Scientist: The surface this binder covers is a mostly helical patch on a bacterial HEAT repeat domain-containing protein, where aromatic and aliphatic side chains lie among charged ones.

The target sequence is: MDDRPDDRYERALMEGLRHPRPDIAQTCAWILGQRRVRAAVPALLAALEARSCDIDVQAAIVTALGRIGDPRAFATLARVARQGAVPVRRVALAALWAIDQERARPVLEDVLATDSSAGVRSEAARLLREETPGARARSSPS

The starting 68-residue minibinder is: SSRFRELFRMLRELMEKYPDHPLVERLLQKFVKLMLKIYEEEFDEEEEEEAFEEFRKEVEEVKKELEQ

The predicted pose of the binder on its target:
């Protein structure tokens, strides 16, 4: 679904990321992610920076970026995975993993070793376990 | 409002259960147009209520058709 018949639709969703009501902003982020709107990645990244006080909106934006899967988000999500609020850091790890496991692995390993939150460390460990040698019977399709 | 959140929850459930379905896609497009009108304050209170109720009925009809 790369082509959209109505640019106003996508523009309205991206504009809604800045709406003062957090529920509208979260809804717009969710729709953009569900629809994998690659054109929205710059707007989502800008909104992530602009909404620094709104943890729930930030988490929705990070989740959307992970669903879209565009590598342009990787560097920002890697920074957010280390520097964001606890709930945002957790979803950023999952988003990095969804975008590129090879690039995400060193980030997850660093977070596992250094993050102050047990919940964030646990999420990093959970994701890394999907690719560990201990799971080779399940994870070696070749 | 709480009605906006309720309608979004209903639509979200359909989109998660039936991703890419044309009927659900049409609902999404209508929901975005409704959200835009609310966002731009084009409705008075009665018009907004009527629009929400009409959208709710469309969601229920699509849900019924998809569930057979």
């Amino acid at each position: 679904m790369d082509d959209r018949p109505d640019d106003r639709y996508e523009r309205a969703l991206m504009e809604g990321l800045r709406h003062p009501r957090p529920d509208i902003a979260q809804t717009c982020a969710w729709i953009l992610g569900q629809r994998r709107v690659r054109a929205a990645v710059p707007a989502l990244l800008a909104a992530l920076e602009a909404r620094s006080c709104d943890i729930d909106v930030q988490a929705a934006i990070v989740t959307a970026l992970g669903r879209i899967g565009d590598p342009r988000a990787f560097a920002t999500l890697a920074r957010v995975a280390r520097q964001g609020a606890v709930p945002v850091r957790r979803v950023a790890l999952a988003a990095l993993w969804a975008i590129d496991q090879e690039r995400a692995r060193p980030v997850l390993e660093d977070v596992l070793a250094t993050d102050s939150s047990a919940g964030v460390r646990s999420e990093a460990a959970r994701l890394l376990r999907e690719e560990t040698p201990g799971a080779r019977a399940r994870s070696s399709p070749s | 409002s709480s009605r906006f959140r309720e309608l979004f929850r209903m639509l979200r459930e359909l989109m998660e259960k039936y991703p890419d379905h044309p009927l659900v896609e049409r609902l999404l497009q209508k929901f975005v147009k409704l959200m835009l009108k609310i966002y731009e304050e084009e409705f008075d209170e009665e018009e907004e209520e009527e629009a929400f109720e009409e959208f709710r009925k469309e969601v229920e009809e699509v849900k019924k058709e998809l569930e057979q």

Colleague: Two binder helices lie against that patch. All structures and binding changes here are computed, not measured.

Scientist: In the binder's first helix, Arg5 forms a salt bridge with target Asp23, and Arg12 rests on target Trp30. In the second, Leu28 contacts target Tyr9, Ile31 and Arg35, while Leu36 grazes target Ala12. Is p.Arg5Ala/p.Arg12Lys/p.Leu28Gln/p.Leu36Lys harmful or helpful to the complex?

Colleague: Harmful, by prediction, and no reliable binding arrangement emerges. Removing a charge pair and making two leucines polar could each hurt, but their effects can't be separated.

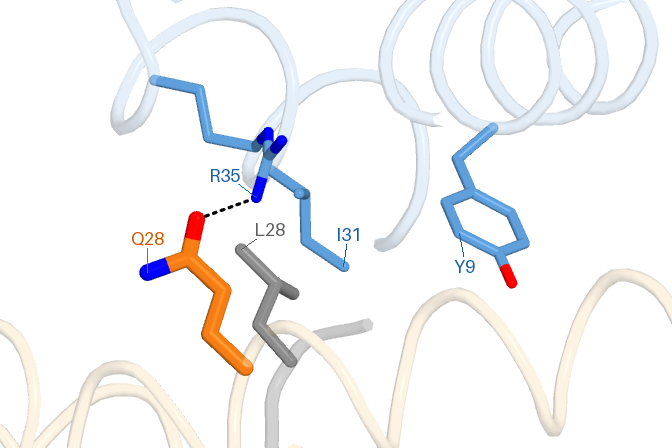
Binder p.Leu28Gln with target Tyr9, Ile31 and Arg35, showing the old side chain in gray, the new in orange and target residues in blue. Throughout, dashed lines are the polar contacts of just the one model drawn; the text counts only contacts that most of the models share.

Scientist: Binder Phe8 lies against target Thr27, Trp30 and Ile31. Say we engineered p.Phe8Tyr. Gain, loss, or no real change?

Colleague: A predicted loss, with the binder's placement uncertain. The added hydroxyl may be hard to accommodate in this largely nonpolar spot.

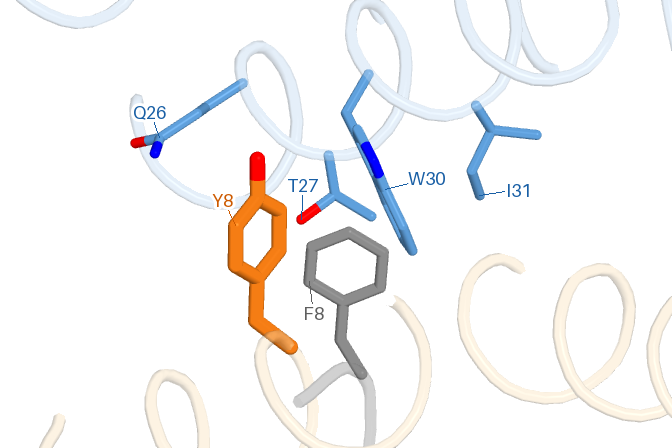
Binder p.Phe8Tyr with target Gln26, Thr27, Trp30 and Ile31.

Scientist: Evaluate p.Phe8Met, at that same contact: better binder, worse, or equivalent?

Colleague: Worse in the model, again without a dependable complex. Methionine is nonpolar but flexible, so together these mutants suggest the site prefers a flat, unsubstituted ring.

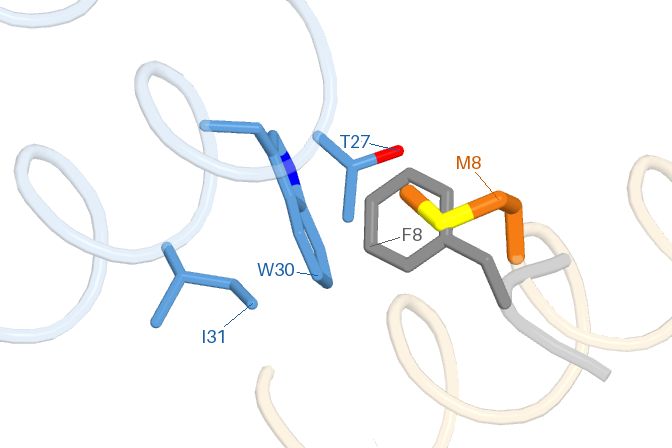
Binder p.Phe8Met with target Thr27, Trp30 and Ile31.

Scientist: Binder Glu16 also touches target Trp30. Does p.Glu16Gln harm or help?

Colleague: Neither; it is predicted to be roughly neutral, so we keep the starting design. The glutamine makes no consistent target contact, suggesting that this charge and contact contribute little.

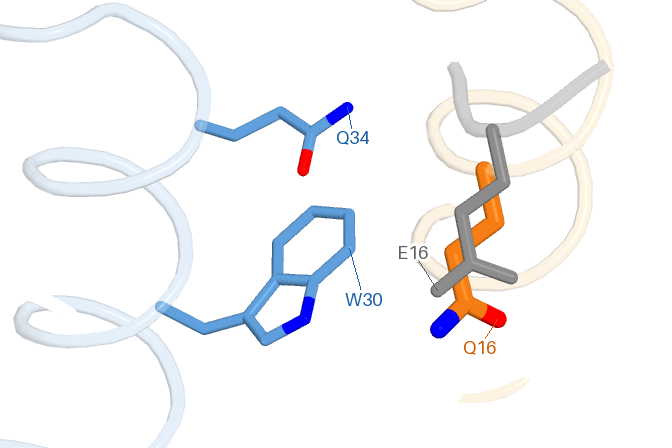
Binder p.Glu16Gln with target Trp30 and Gln34.

Scientist: Suppose we put in p.Arg12Phe, replacing the arginine on target Trp30. Gain, loss, or no real change?

Colleague: A computed loss, and the docking becomes doubtful. Arginine can lay its long chain and positive charge against a tryptophan ring, which phenylalanine may be unable to mimic.

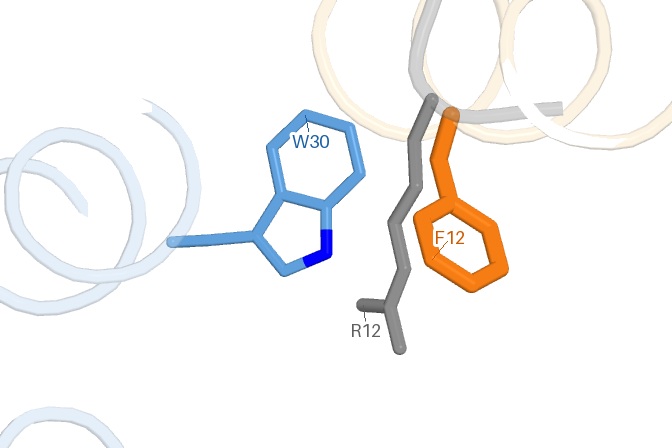
Binder p.Arg12Phe with target Trp30.

Scientist: Binder Met35, in the second helix, contacts target Cys28. How does p.Met35Trp compare?

Colleague: It is a worse binder by prediction, with no trustworthy placement. The rigid double ring is probably too bulky here.

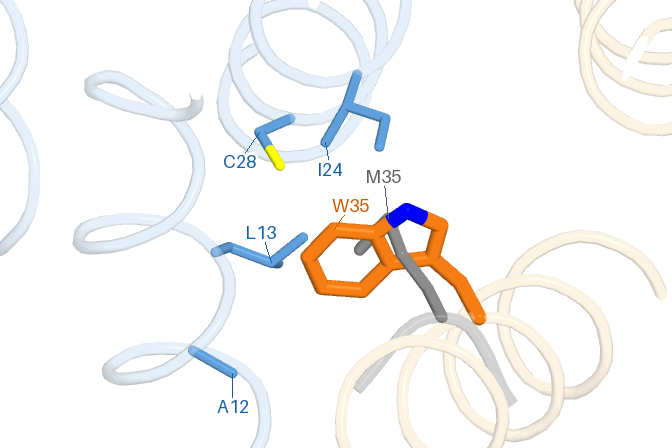
Binder p.Met35Trp with target Ala12, Leu13, Ile24 and Cys28.

Scientist: Binder Leu28 sits against target Tyr9, Ile31 and Arg35. Is p.Leu28Arg harmful or helpful?

Colleague: Harmful in the model, which finds no convincing complex. The mutation probably disrupts nonpolar packing and may bring a positive charge near target Arg35.

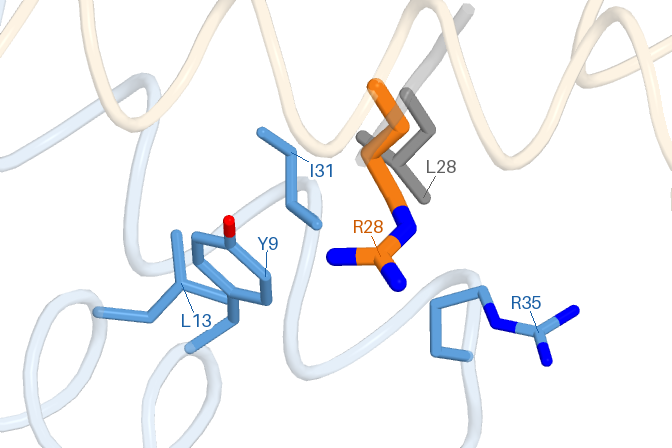
Binder p.Leu28Arg with target Tyr9, Leu13, Ile31 and Arg35.

Scientist: Ser1, at the binder's tip, only brushes target Arg21 and Asp23. Would p.Ser1Ala bring a gain, a loss, or no real change?

Colleague: No real change is expected, and it isn't kept. Alanine brushes the same residues. Binder Met35 picks up target Thr27, while binder Arg5 loses its salt bridge to target Asp23, so that bridge may be dispensable.

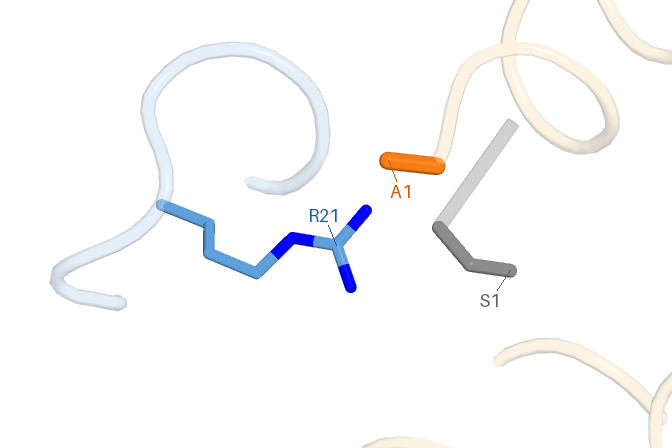
Binder p.Ser1Ala with target Arg21.

Scientist: Late in the second helix, binder Tyr39 lies on target Gly16 and His19. Evaluate p.Tyr39Ala.

Colleague: A better binder by prediction, and now the best design so far. Ala39 touches target His19 and makes a backbone hydrogen bond to it, while binder Met35 gains target Ile24 and Thr27. Removing the ring probably lets the helix settle closer.

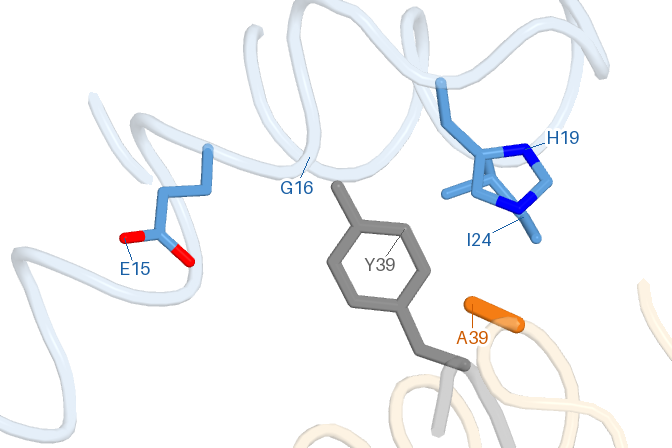
Binder p.Tyr39Ala with target Glu15, Gly16, His19 and Ile24.

Scientist: Next door, binder Ile38 hardly reaches target Arg21. Is adding p.Ile38Asp harmful or helpful?

Colleague: Helpful in the model, so it is carried forward. Asp38 forms a salt bridge with that loop arginine, likely a better use of the position than a glancing nonpolar contact. Binder Ala39 also gains target Ile24, though binder Met15 loses target Gln34.

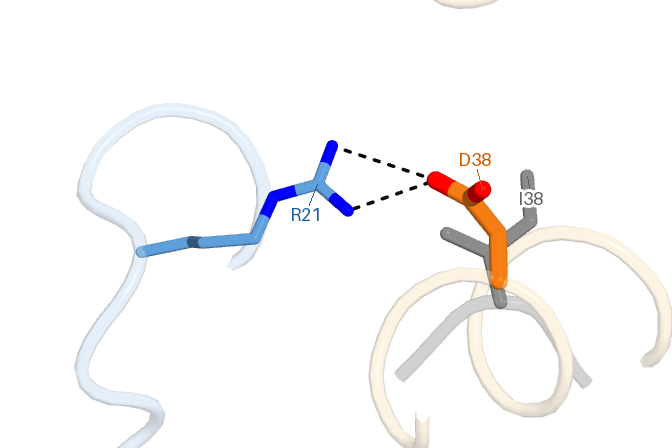
Binder p.Ile38Asp with target Arg21.

Scientist: Binder Met35 now contacts target Ile24, Thr27 and Cys28. Say we engineered p.Met35Gln. Gain, loss, or no real change?

Colleague: A large predicted gain, making this the best design so far. Gln35 hydrogen-bonds to target Asp23 and Thr27 while still lying against Ile24 and Thr27. Its amide probably satisfies polar groups that methionine could only cover.

The binder shifts too. Its Phe4 leaves target Ile24 and Thr27, and its Glu16 slips from target Trp30. Meanwhile binder Met15, Leu28 and Phe31 gain contact with target Gln34, Trp30 and Thr27, respectively.

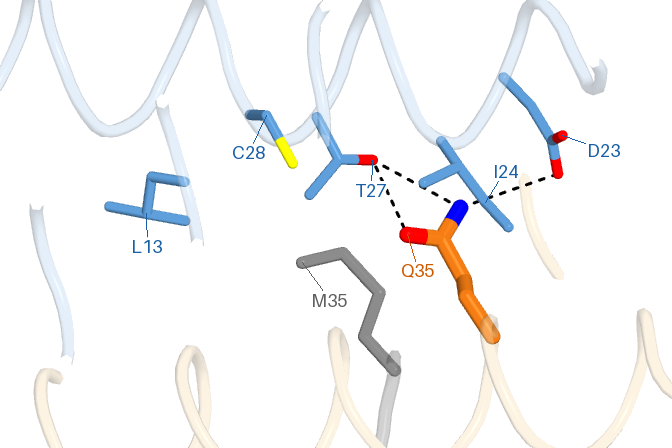
Binder p.Met35Gln with target Leu13, Asp23, Ile24, Thr27 and Cys28.

Scientist: Binder Arg12 rests on target Trp30, which binder Glu16 just skims. Binder Gln29 touches target Tyr9, and Gln35 has those hydrogen bonds. Evaluate p.Arg12Pro/p.Glu16Gly/p.Gln29His/p.Gln35His.

Colleague: A far worse binder by prediction, with no credible docking. Proline and glycine tend to destabilize helices, and histidine may miss glutamine's partners, but no single mutation can be blamed.

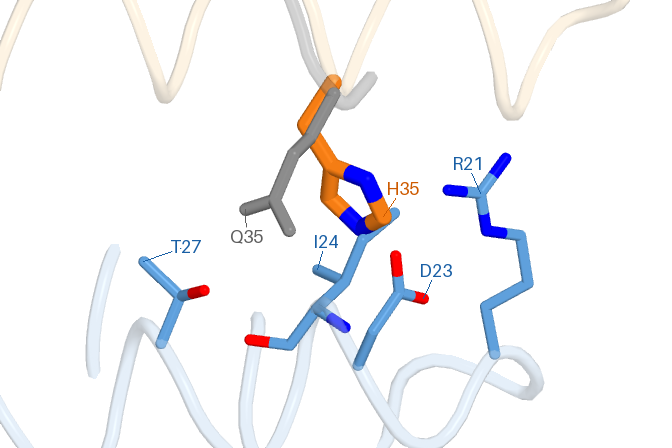
Binder p.Gln35His, overlaid on the earlier design's pose, with target Arg21, Asp23, Ile24 and Thr27.

Scientist: Binder Asp38 pairs with target Arg21. Does p.Asp38Glu harm or help?

Colleague: The model finds it very harmful. Glutamate still makes the salt bridge, so the contacts don't explain the drop. Perhaps the extra length fits this spacing poorly.

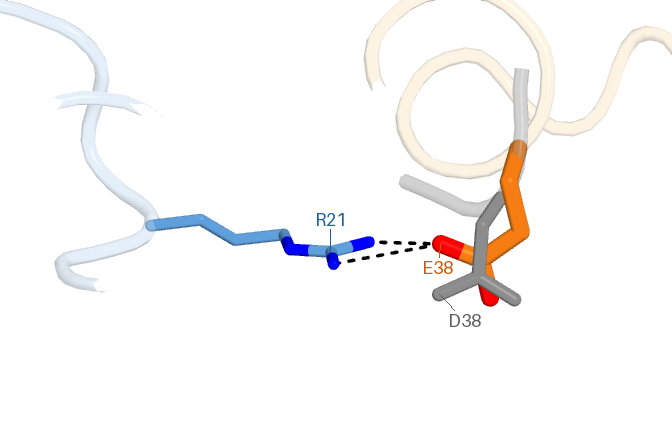
Binder p.Asp38Glu with target Arg21.

Scientist: Binder Leu36 now rests on target Ile24. What would p.Leu36Ala bring: gain, loss, or no real change?

Colleague: A predicted loss. Alanine scarcely reaches the isoleucine, so leucine's nonpolar bulk seems useful.

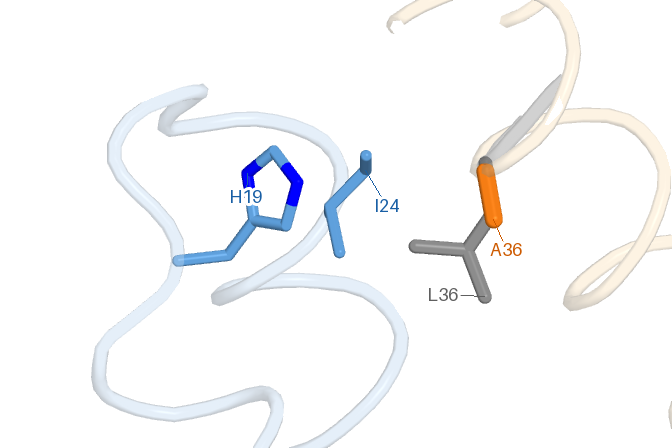
Binder p.Leu36Ala with target His19 and Ile24.

Scientist: Binder Met15 contacts target Trp30 and Gln34, and binder Gln29 touches target Tyr9. Binder Lys37 and Glu42 have no stable target contact. Evaluate p.Met15Thr/p.Gln29Arg/p.Lys37Met/p.Glu42Ser.

Colleague: A better binder in the model, and all four enter the best design so far. Thr15 keeps both contacts, Met37 and Ser42 remain unengaged, and binder Leu28 loses target Ile31. Arg29 stays on target Tyr9 and adds a salt bridge to target Asp6, despite sitting near positively charged target Arg35. That bridge is a plausible contributor, but this mutant doesn't isolate it.

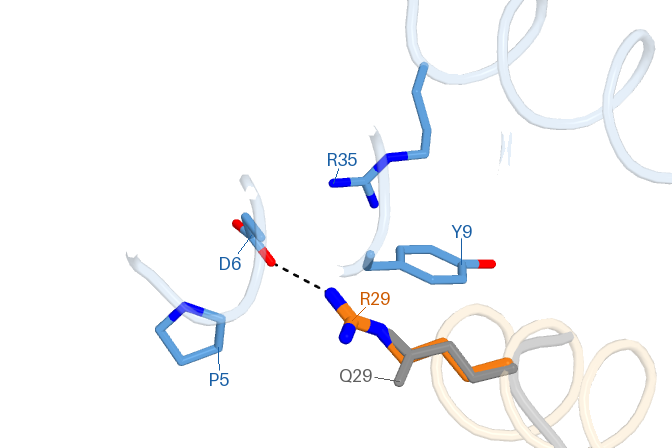
Binder p.Gln29Arg with target Pro5, Asp6, Tyr9 and Arg35.

Scientist: Binder Arg29 has those contacts, and Gln35 bonds to target Asp23 and Thr27. Binder Phe31 lies on target Thr27, and binder Ala39 on target Arg21. Is p.Arg29Val/p.Phe31Leu/p.Gln35Arg/p.Ala39Tyr harmful or helpful?

Colleague: Very harmful by prediction, leaving the placement unresolved. It removes the Asp6 partner, replaces the hydrogen-bonding amide and restores bulk at binder position 39. Any of these, or the loss of the Phe31 ring, could contribute.

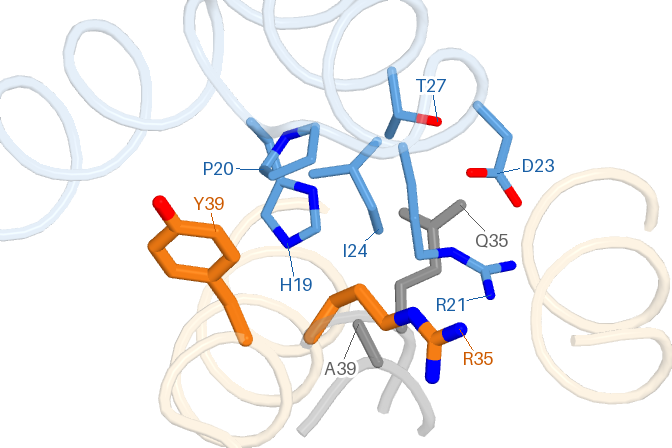
Binder p.Gln35Arg/p.Ala39Tyr with target His19, Pro20, Arg21, Asp23, Ile24 and Thr27.

Scientist: Say we engineered p.Ala39Glu, where the alanine touches target Arg21. Gain, loss, or no real change?

Colleague: A large computed loss. Glutamate contacts target His19 and Arg21 but forms no salt bridge. Since alanine also beats tyrosine here, a small side chain probably fits best against this loop.

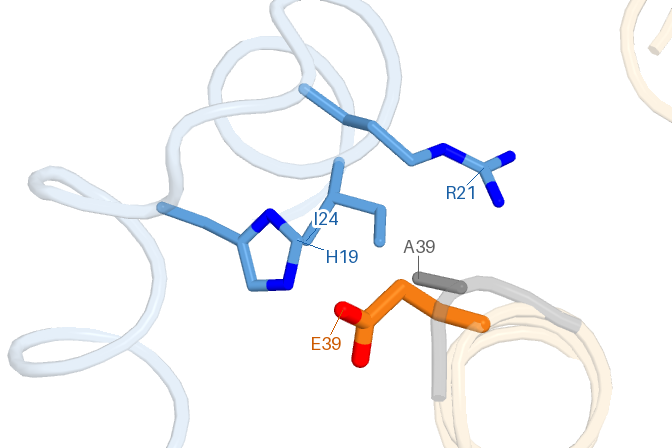
Binder p.Ala39Glu with target His19, Arg21 and Ile24.

Scientist: Binder Arg29 pairs with target Asp6 and lies on target Tyr9, near target Arg35. Evaluate p.Arg29Val alone.

Colleague: A far worse binder in the model. Valine keeps the Tyr9 contact but loses the salt bridge, which apparently outweighs any relief from the neighbouring positive charge. Valine's poor fit to helices may add to the cost.

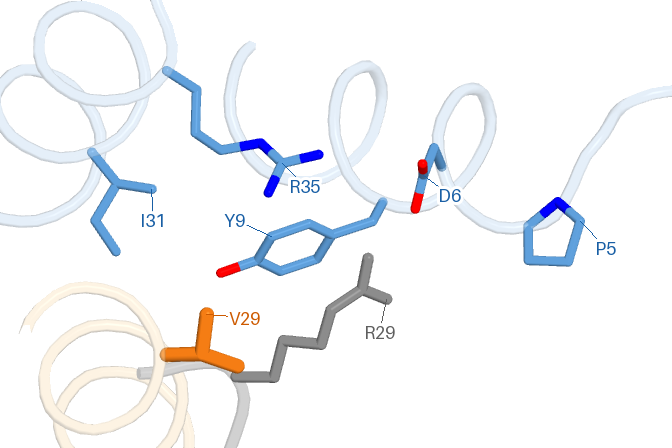
Binder p.Arg29Val with target Pro5, Asp6, Tyr9, Ile31 and Arg35.

Scientist: Which design comes out best overall?

Colleague: The one carrying p.Met15Thr/p.Gln29Arg/p.Met35Gln/p.Lys37Met/p.Ile38Asp/p.Tyr39Ala/p.Glu42Ser. It is predicted to bind far better than the start, with a confidently modelled interface.

Its sequence is: SSRFRELFRMLRELTEKYPDHPLVERLLRKFVKLQLMDAEESFDEEEEEEAFEEFRKEVEEVKKELEQ

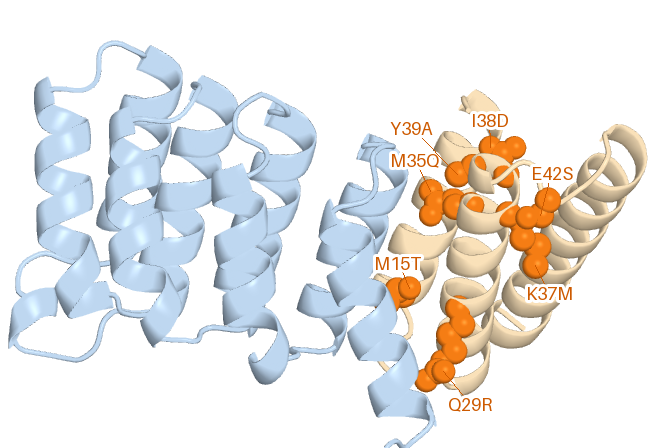
The whole final complex, with the target pale blue, the binder pale orange and side chains that differ from the start as orange spheres.

Scientist: So what does this target want from a binder?

Colleague: The predictions favor well-placed polar groups along the binder's second helix: glutamine at 35 for target Asp23 and Thr27, aspartate at 38 for target Arg21, and arginine at 29 for target Asp6 and Tyr9. Binder Glu25 also pairs with target Arg35, though it is untested.

For packing, they favor binder Phe8, Arg12 and Leu28 around target Trp30, leucine at 36 against target Ile24, and a small alanine at 39. Binder Thr15 and Phe31 add contacts whose individual value is unknown.

They disfavor tyrosine or methionine at binder position 8, phenylalanine at 12, arginine at 28, valine at 29, tryptophan at 35, alanine at 36, and larger side chains at 39. Even glutamate at 38 fares much worse, so the right charge seems to need the right reach as well.